Mutating a nanobody against the ribonuclease VapC

The target was ribonuclease VapC from an uncultured Sulfurovum species, possibly a single domain of the protein. The site was a largely helical surface where hydrophobic side chains lay among charged ones. Every structure and outcome here was predicted by a model, and no binding was measured.

Target sequence: MIYLDTNVLIYATLSSVDTASQQEKAIEILKELIDNDELLLSNLNLLEYTFVMNKAQEDSNKIENALELFQTFVQDETKGFNLDLMKMLNNDYAYKNSFDLYHVAFAKHNQCQKIFTFDKGFKKFIDICEIEIDIL

Starting nanobody: QVQLVESGGGLVQAGGSLRLSCVVSGSSLAIVRWGWYRQAPGKQRELVAAIFFPGHIEYVDSVKGRFTISKDNAKKTVYLQMNSLKPEDTADYFCNLERGSRKRQDVWGQGTQVTVSS

The two are predicted to dock like this:
């Protein structure tokens, strides 16, 4: 399974982007993962997507259609997930951003092989998990 | 409970144009792909054109530059504009809709016949 940071979903579906090549890359990744049945998402992806797309004033029908698709790839959190998240939060003040750490902990807990993100800030997690982090 | 109804087929001379329509009724949530397929007599059904969520489009090589797939979300309709038609485009054309999930689910229309005379 391969996990996506929410910004990949956002870039794939934004009406207007500064860099068309980043959008094309995000769409290609999303299509490949769906076609290969390798995509894993979290409930946090749905929440962040909703907030960001509404703040960008995207069409509400577009957002709803995307969420109806994305939710079919969501794995619910398990009781053990909270322990994994807490261990990572306690590691260093550099991990103060709970949302980024949530994504990494979720992918680790579900034994994902890779994370895709556009956020260069994910570099700080490369040395603390066995998951390949692919910064686009 | 998703149903697909194709229309717009018919007889046309080579070099002519047709526009196929596919109206989607019922629940259309979680759609990954909208597609047009065709099947000529004695041949297997083949993909003609598809739109993948959120908008990536693919065509079979034999129709590139001649056919255009599009959709109108408000009308829940998928179109296939067919220009510069050739006799080898003669087939039954089928609308297809693939729902996103770990278990992919295809929905098919009944088809519309396109006949291209030389």
């Amino acid at each position: 399974m391969i996990y996506l940071d929410t910004n990949v979903l956002i870039y794939a579906t934004l009406s207007s982007v500064d860099t068309a090549s980043q959008q094309e890359k995000a769409i290609e990744i999303l299509k490949e993962l769906i076609d290969n049945d390798e995509l894993l998402l979290s409930n946090l992806n749905l929440l962040e997507y909703t907030f960001v797309m509404n703040k960008a004033q995207e069409d509400s029908n577009k957002i709803e259609n995307a969420l109806e698709l994305f939710q079919t790839f969501v794995q619910d959190e398990t009781k053990g997930f909270n322990l994994d998240l807490m261990k990572m939060l306690n590691n260093d003040y550099a991990y103060k951003n709970s949302f980024d750490l949530y994504h990494v902990a979720f992918a680790k807990h579900n034994q994902c092989q890779k994370i895709f993100t556009f956020d260069k800030g994910f570099k700080k997690f490369i040395d603390i998990c066995e998951i390949e982090i692919d910064i686009l | 409970q998703v149903q697909l109804v194709e229309s717009g087929g018919g007889l046309v001379q080579a070099g002519g144009s047709l526009r196929l329509s596919c109206v989607v009724s019922g629940s259309s949530l979680a759609i990954v792909r909208w597609g047009w397929y065709r099947q000529a007599p004695g041949k297997q059904r083949e993909l003609v054109a598809a739109i993948f969520f959120p908008g990536h489009i693919e065509y079979v090589d034999s129709v590139k530059g001649r056919f255009t797939i599009s959709k109108d979300n408000a009308k829940k309709t998928v179109y296939l504009q067919m220009n510069s038609l050739k006799p080898e485009d003669t087939a039954d054309y089928f609308c297809n809709l693939e729902r996103g999930s770990r278990k992919r689910q295809d929905v098919w229309g009944q088809g519309t016949q396109v006949t291209v005379s030389s």

Numbering ran sequentially along each chain rather than by an antibody scheme. Residues belong to the nanobody unless marked as the target's. Each mutant was made from, and compared with, the best design so far, called the template.

At the start, Phe53 and Pro54 of CDR2 lay on a mostly hydrophobic patch, while Phe52, His56 and Glu58 met target Lys31. Val32 of CDR1 touched target Ile34, and in CDR3 Arg102 and Arg104 paired with target Asp37 and Asp35, respectively.

1. Phe52Met ranked better and became the template. The aromatic ring had rested against target Lys31, which methionine only grazed. Elsewhere, Val32 reached target Leu69 and framework Asn73 met target Asn61, so the gain may have come from a shift in the pose.

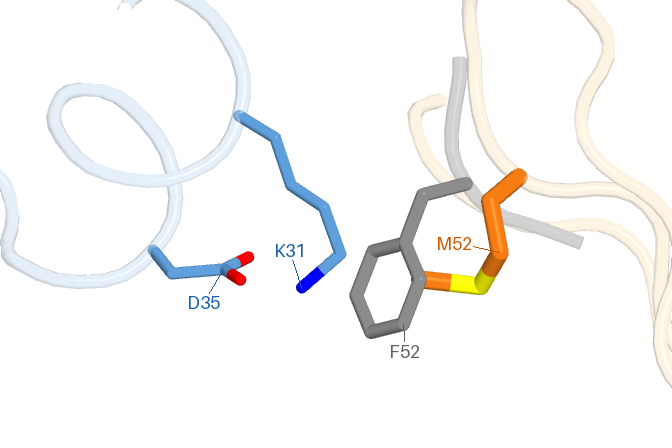
Phe52Met near target Lys31 and Asp35, with the old side chain gray, the new one orange and target residues blue. These views use one predicted model apiece and draw its polar contacts as dashes; the text counts only contacts that most of the models share.

2. Arg102Pro ranked far worse and was discarded. In this template the arginine only brushed target Met1, Asp37, Leu40 and Gln75, yet the mutant could not be placed reliably. Such light contacts explained little; lost charge or proline's constraint on the CDR3 backbone may have mattered.

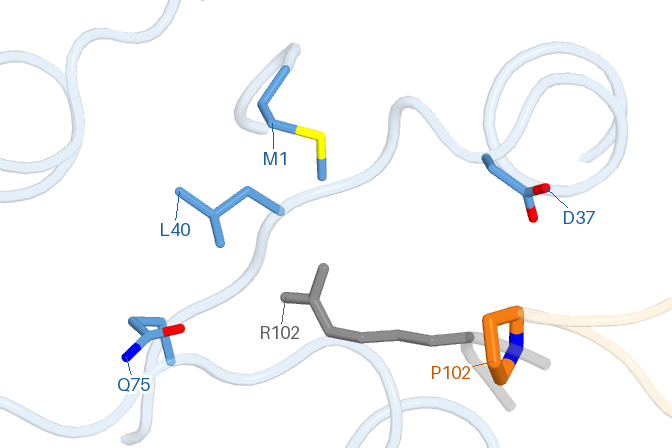
Arg102Pro beside target Met1, Asp37, Leu40 and Gln75.

3. Ala30Tyr + Val32Tyr + Gly100Thr also ranked far worse, and no dependable complex emerged. Ala30 had skimmed target Glu68, Leu69 and Thr72, Val32 had nestled against target Ile34 and Leu69, and the Gly100 backbone had hydrogen-bonded to target Thr72. Enlarging them all may have crowded the interface.

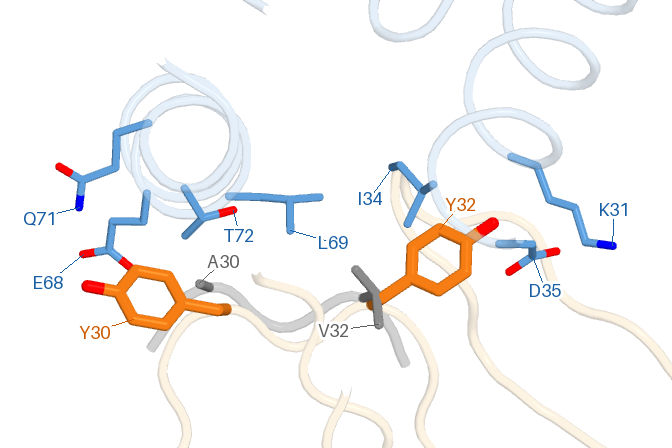
Val32Tyr and Ala30Tyr near target Ile34, Glu68, Leu69 and Thr72.

4. With Leu29Ile + Phe53Gln + Arg102Asn, the design ranked far worse and its pose became uncertain. Leu29 and Arg102 had touched the target only lightly, whereas Phe53 had covered target Thr13, Ala66, Leu69 and Phe70. A polar amide on that greasy patch was a likely cause, though not tested alone.

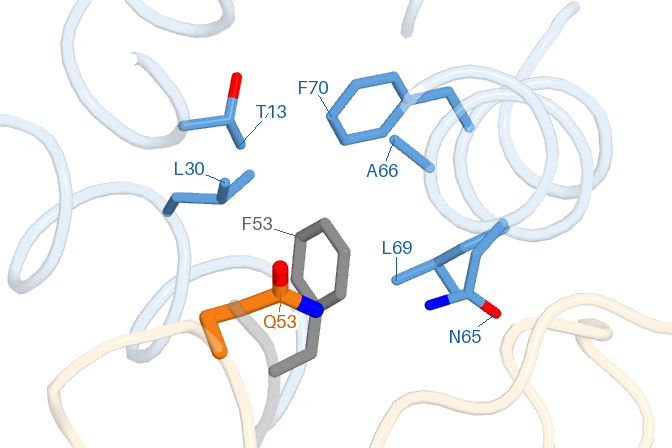
Phe53Gln overlaid on the template's pose, near target Thr13, Ala66, Leu69 and Phe70.

5. Phe53Thr + Gly100Trp ranked far worse, again without a trustworthy pose. Threonine was probably too short to fill the phenylalanine's patch, and tryptophan added bulk where glycine had come close to target Thr72. Either could have been responsible.

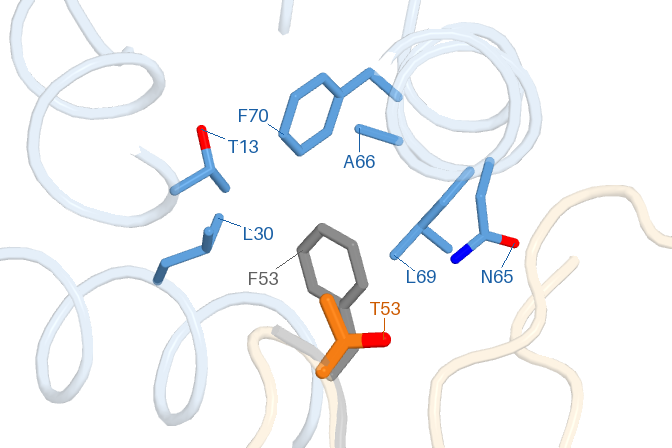
Phe53Thr overlaid on the template's pose, near target Thr13, Leu30, Leu69 and Phe70.

6. The CDR3 pair Ser101Arg + Arg104Phe ranked far worse and left the binding mode unresolved. Ser101 had only grazed target Thr72, but Arg104 had hydrogen-bonded to the backbone of target Ile34. A phenyl ring cannot donate that bond, which may have contributed.

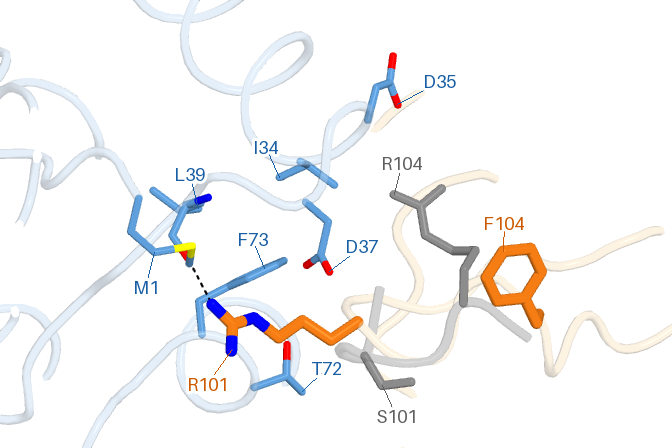
Ser101Arg and Arg104Phe near target Ile34, Asp35, Asp37 and Thr72.

7. Met52Phe + Gly100Asn ranked better and was carried forward. The restored ring lay against target Lys31 again. Asn100 kept a hydrogen bond to target Thr72 and added contact with target Phe73, while Arg104 gained a salt bridge to target Asp37 and Val32 lost target Leu69. This template differed from the start only by Gly100Asn, so the net gain belonged to asparagine, whose compact amide apparently combined bonding with packing.

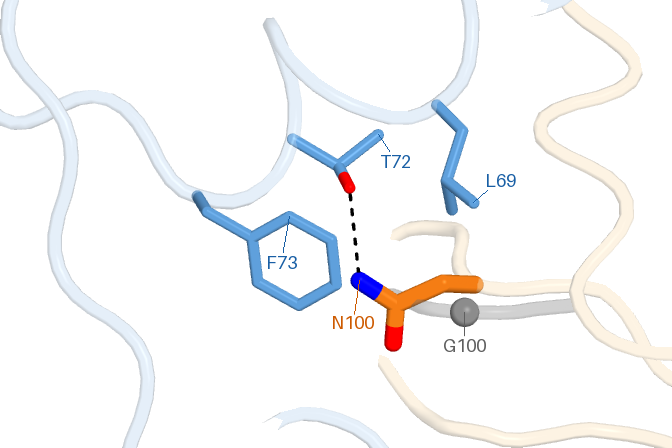
Gly100Asn beside target Leu69, Thr72 and Phe73.

8. Val32Ile + His56Ser ranked about the same, so the template stayed. The longer isoleucine kept target Ile34 and also reached target Leu69. Serine in CDR2 gave up the histidine's contact with target Lys31 and only skimmed target Ile27. A gain and a loss may have cancelled, or neither mattered much.

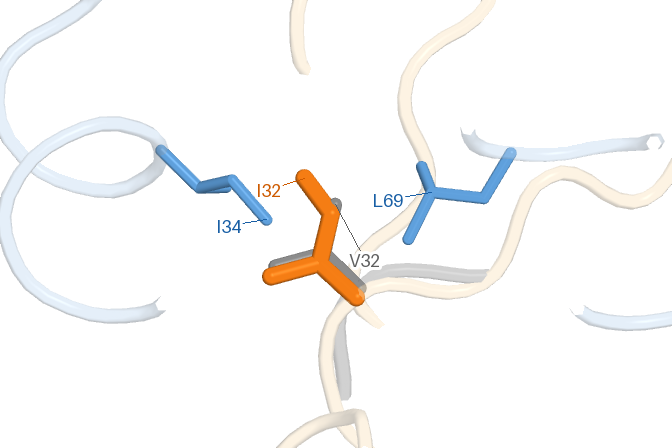
Val32Ile with target Ile34 and Leu69.

9. Val32Gln + Phe52Tyr ranked far worse and yielded no credible complex. Valine had lain against target Ile34, and phenylalanine against target Lys31. Both replacements brought polar groups into nonpolar contacts, a plausible cost that could not be divided between them.

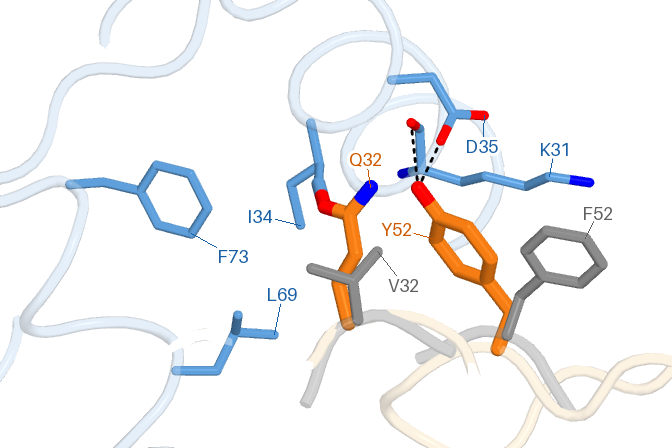
Val32Gln and Phe52Tyr near target Lys31, Ile34, Asp35 and Leu69.

10. On its own, Pro54Asp ranked far worse, with no reliable placement. Proline had sat against target Ala12, Thr13 and Ile27. A charged side chain probably suited this mostly nonpolar spot poorly, and CDR2 also lost proline's rigidity.

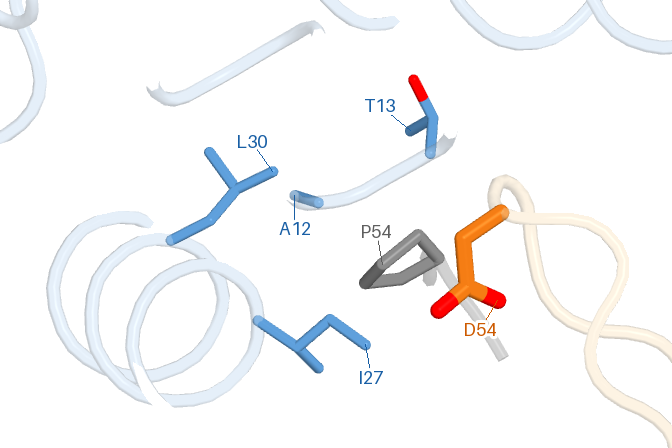
Pro54Asp among target Ala12, Thr13, Ile27 and Leu30.

11. Ala30Val ranked far worse as well. Alanine's methyl group had rested on target Leu69, and with valine the pose became uncertain. Since valine is also hydrophobic, its larger, branched shape was the likelier problem.

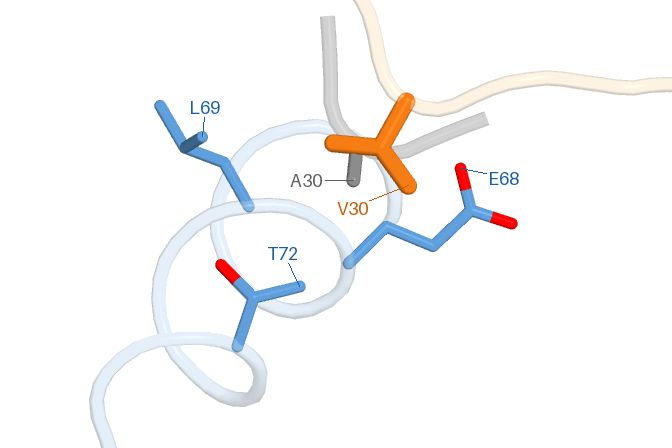
Ala30Val beside target Glu68, Leu69 and Thr72.

12. For Ala30Asp + Phe52Tyr, the ranking was far worse and no convincing pose remained. Aspartate replaced the methyl on target Leu69 with a negative charge near target Glu68, inviting repulsion. Tyrosine again added a hydroxyl to the ring by target Lys31, but its own effect stayed unknown.

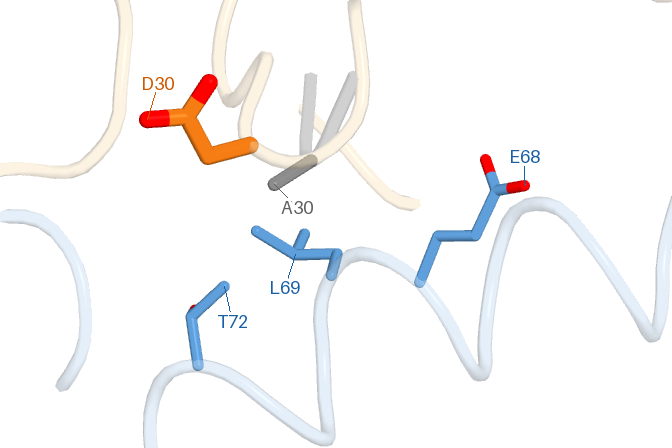
Ala30Asp beside target Glu68, Leu69 and Thr72.

13. Leu29Gly + Phe52Arg + Phe53Trp ranked far worse and could not be positioned with confidence. Leu29 had only brushed target Glu68. Arginine brought a like charge toward target Lys31, and tryptophan may have been too large for Phe53's place among target Thr13, Leu30, Ala66, Leu69 and Phe70.

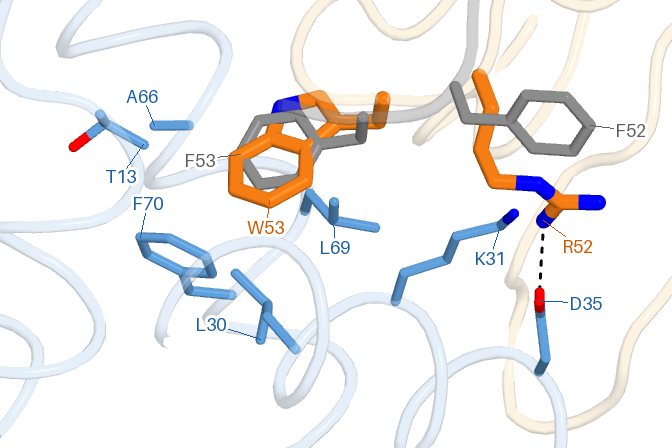
Phe53Trp and Phe52Arg near target Leu30, Lys31, Leu69 and Phe70.

14. Pro54Arg + Asn100Val ranked far worse, leaving no dependable pose. Like aspartate earlier, arginine put a charge where proline had met target Ala12, Thr13 and Ile27. Valine's side chain, meanwhile, could not replace the asparagine's hydrogen bond to target Thr72.

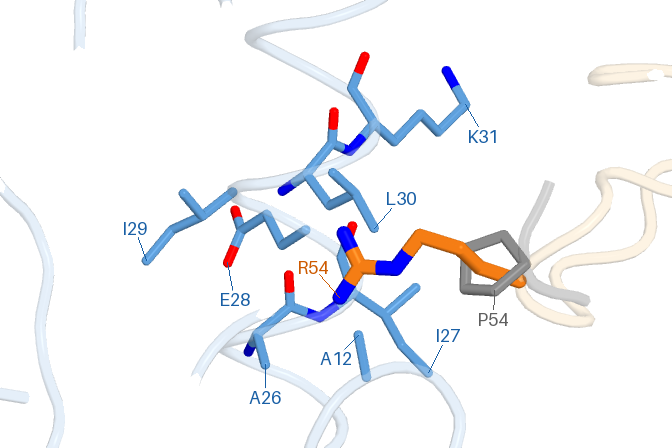
Pro54Arg overlaid on the template's pose, near target Ala12, Ile27, Leu30 and Lys31.

15. Val32Ile + Glu58Asp + Lys103Gly ranked better and became the template. Ile32 again bridged target Ile34 and Leu69. Glu58 had lacked a steady partner in the previous template, whereas the shorter aspartate formed a salt bridge with target Lys31. Position 103 in CDR3 made no lasting contact either way. His56 picked up target Ile27 as Pro54 lost it, and Asn100 settled against target Thr72. The packing and charge pairing plausibly helped, but no mutation was isolated.

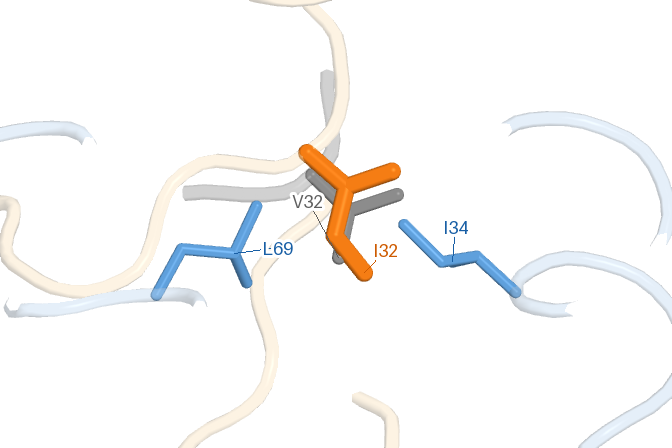
Val32Ile with target Ile34 and Leu69.

16. Ala30His + Asn100Thr ranked far worse and was dropped. Histidine traded target Leu69 for hydrogen bonds to target Glu68 and packing against target Glu68 and Thr72. Threonine kept a hydrogen bond to target Thr72 and reached target Leu69, but lost the asparagine's packing on target Thr72 and Phe73. Target Ile27 passed from Phe52 to Pro54. The new polar bonds apparently did not compensate, though the contacts hardly explained so large a fall.

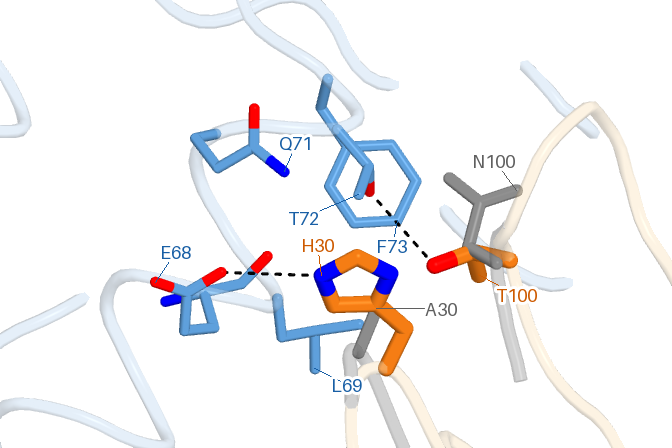
Ala30His and Asn100Thr near target Glu68, Leu69, Thr72 and Phe73.

17. Leu29Ser + His56Ser ranked better and was kept. Ser29 sat against target Glu68, which leucine had only grazed, and a small polar residue may have suited that acidic neighbor. Ser56 gave up the histidine's packing on target Ile27, only brushing it and target Lys31. His56Ser had been part of a neutral mutant earlier, which pointed to Ser29 without proving it.

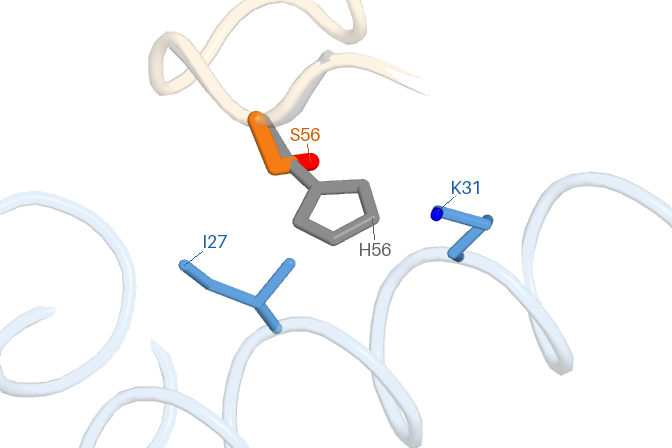
His56Ser near target Ile27 and Lys31.

Mutant 17 was the best design, ranking far better than the start with a confidently predicted interface. It carried Leu29Ser + Val32Ile + His56Ser + Glu58Asp + Gly100Asn + Lys103Gly.

Final nanobody: QVQLVESGGGLVQAGGSLRLSCVVSGSSSAIIRWGWYRQAPGKQRELVAAIFFPGSIDYVDSVKGRFTISKDNAKKTVYLQMNSLKPEDTADYFCNLERNSRGRQDVWGQGTQVTVSS

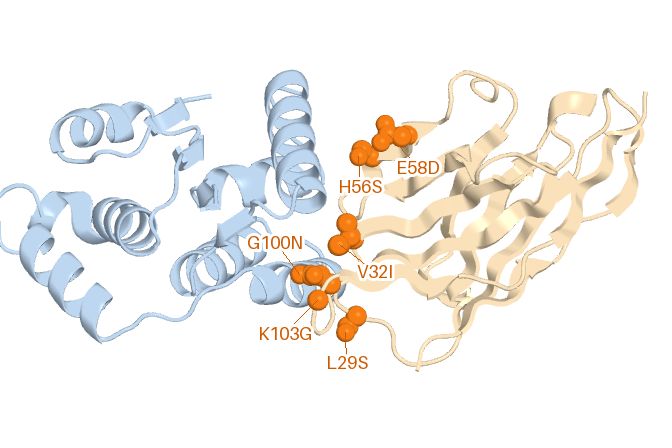
The final complex, with the target pale blue, the nanobody pale orange and side chains that differ from the start as orange spheres.

For this target, the predictions favored a hydrophobic center: Phe53 on target Leu30, Leu69 and Phe70, Pro54 on target Thr13, and Phe52 across target Ile27, Leu30, Lys31 and Ile34, although methionine also served at 52. In CDR1 they favored a small alanine at 30 against target Leu69 and an aliphatic side chain at 32 against target Ile34.

Around that center, the favored design had Asn100 bonding to target Thr72 and touching target Phe73, and Ser29 beside target Glu68. Asp58 paired with target Lys31, Arg33 with target Asp35, and Arg104 with target Asp37 while also bonding to the target Ile34 backbone. Glu98 remained near the like-charged target Asp35 and was never varied.

The clearest things to avoid, each tested alone, were valine at 30, aspartate at 54 and proline at 102. Combined mutants also argued, less firmly, against other larger residues at 30, polar or aromatic residues at 32, tyrosine or arginine at 52, and replacing Phe53, Asn100 or Arg104.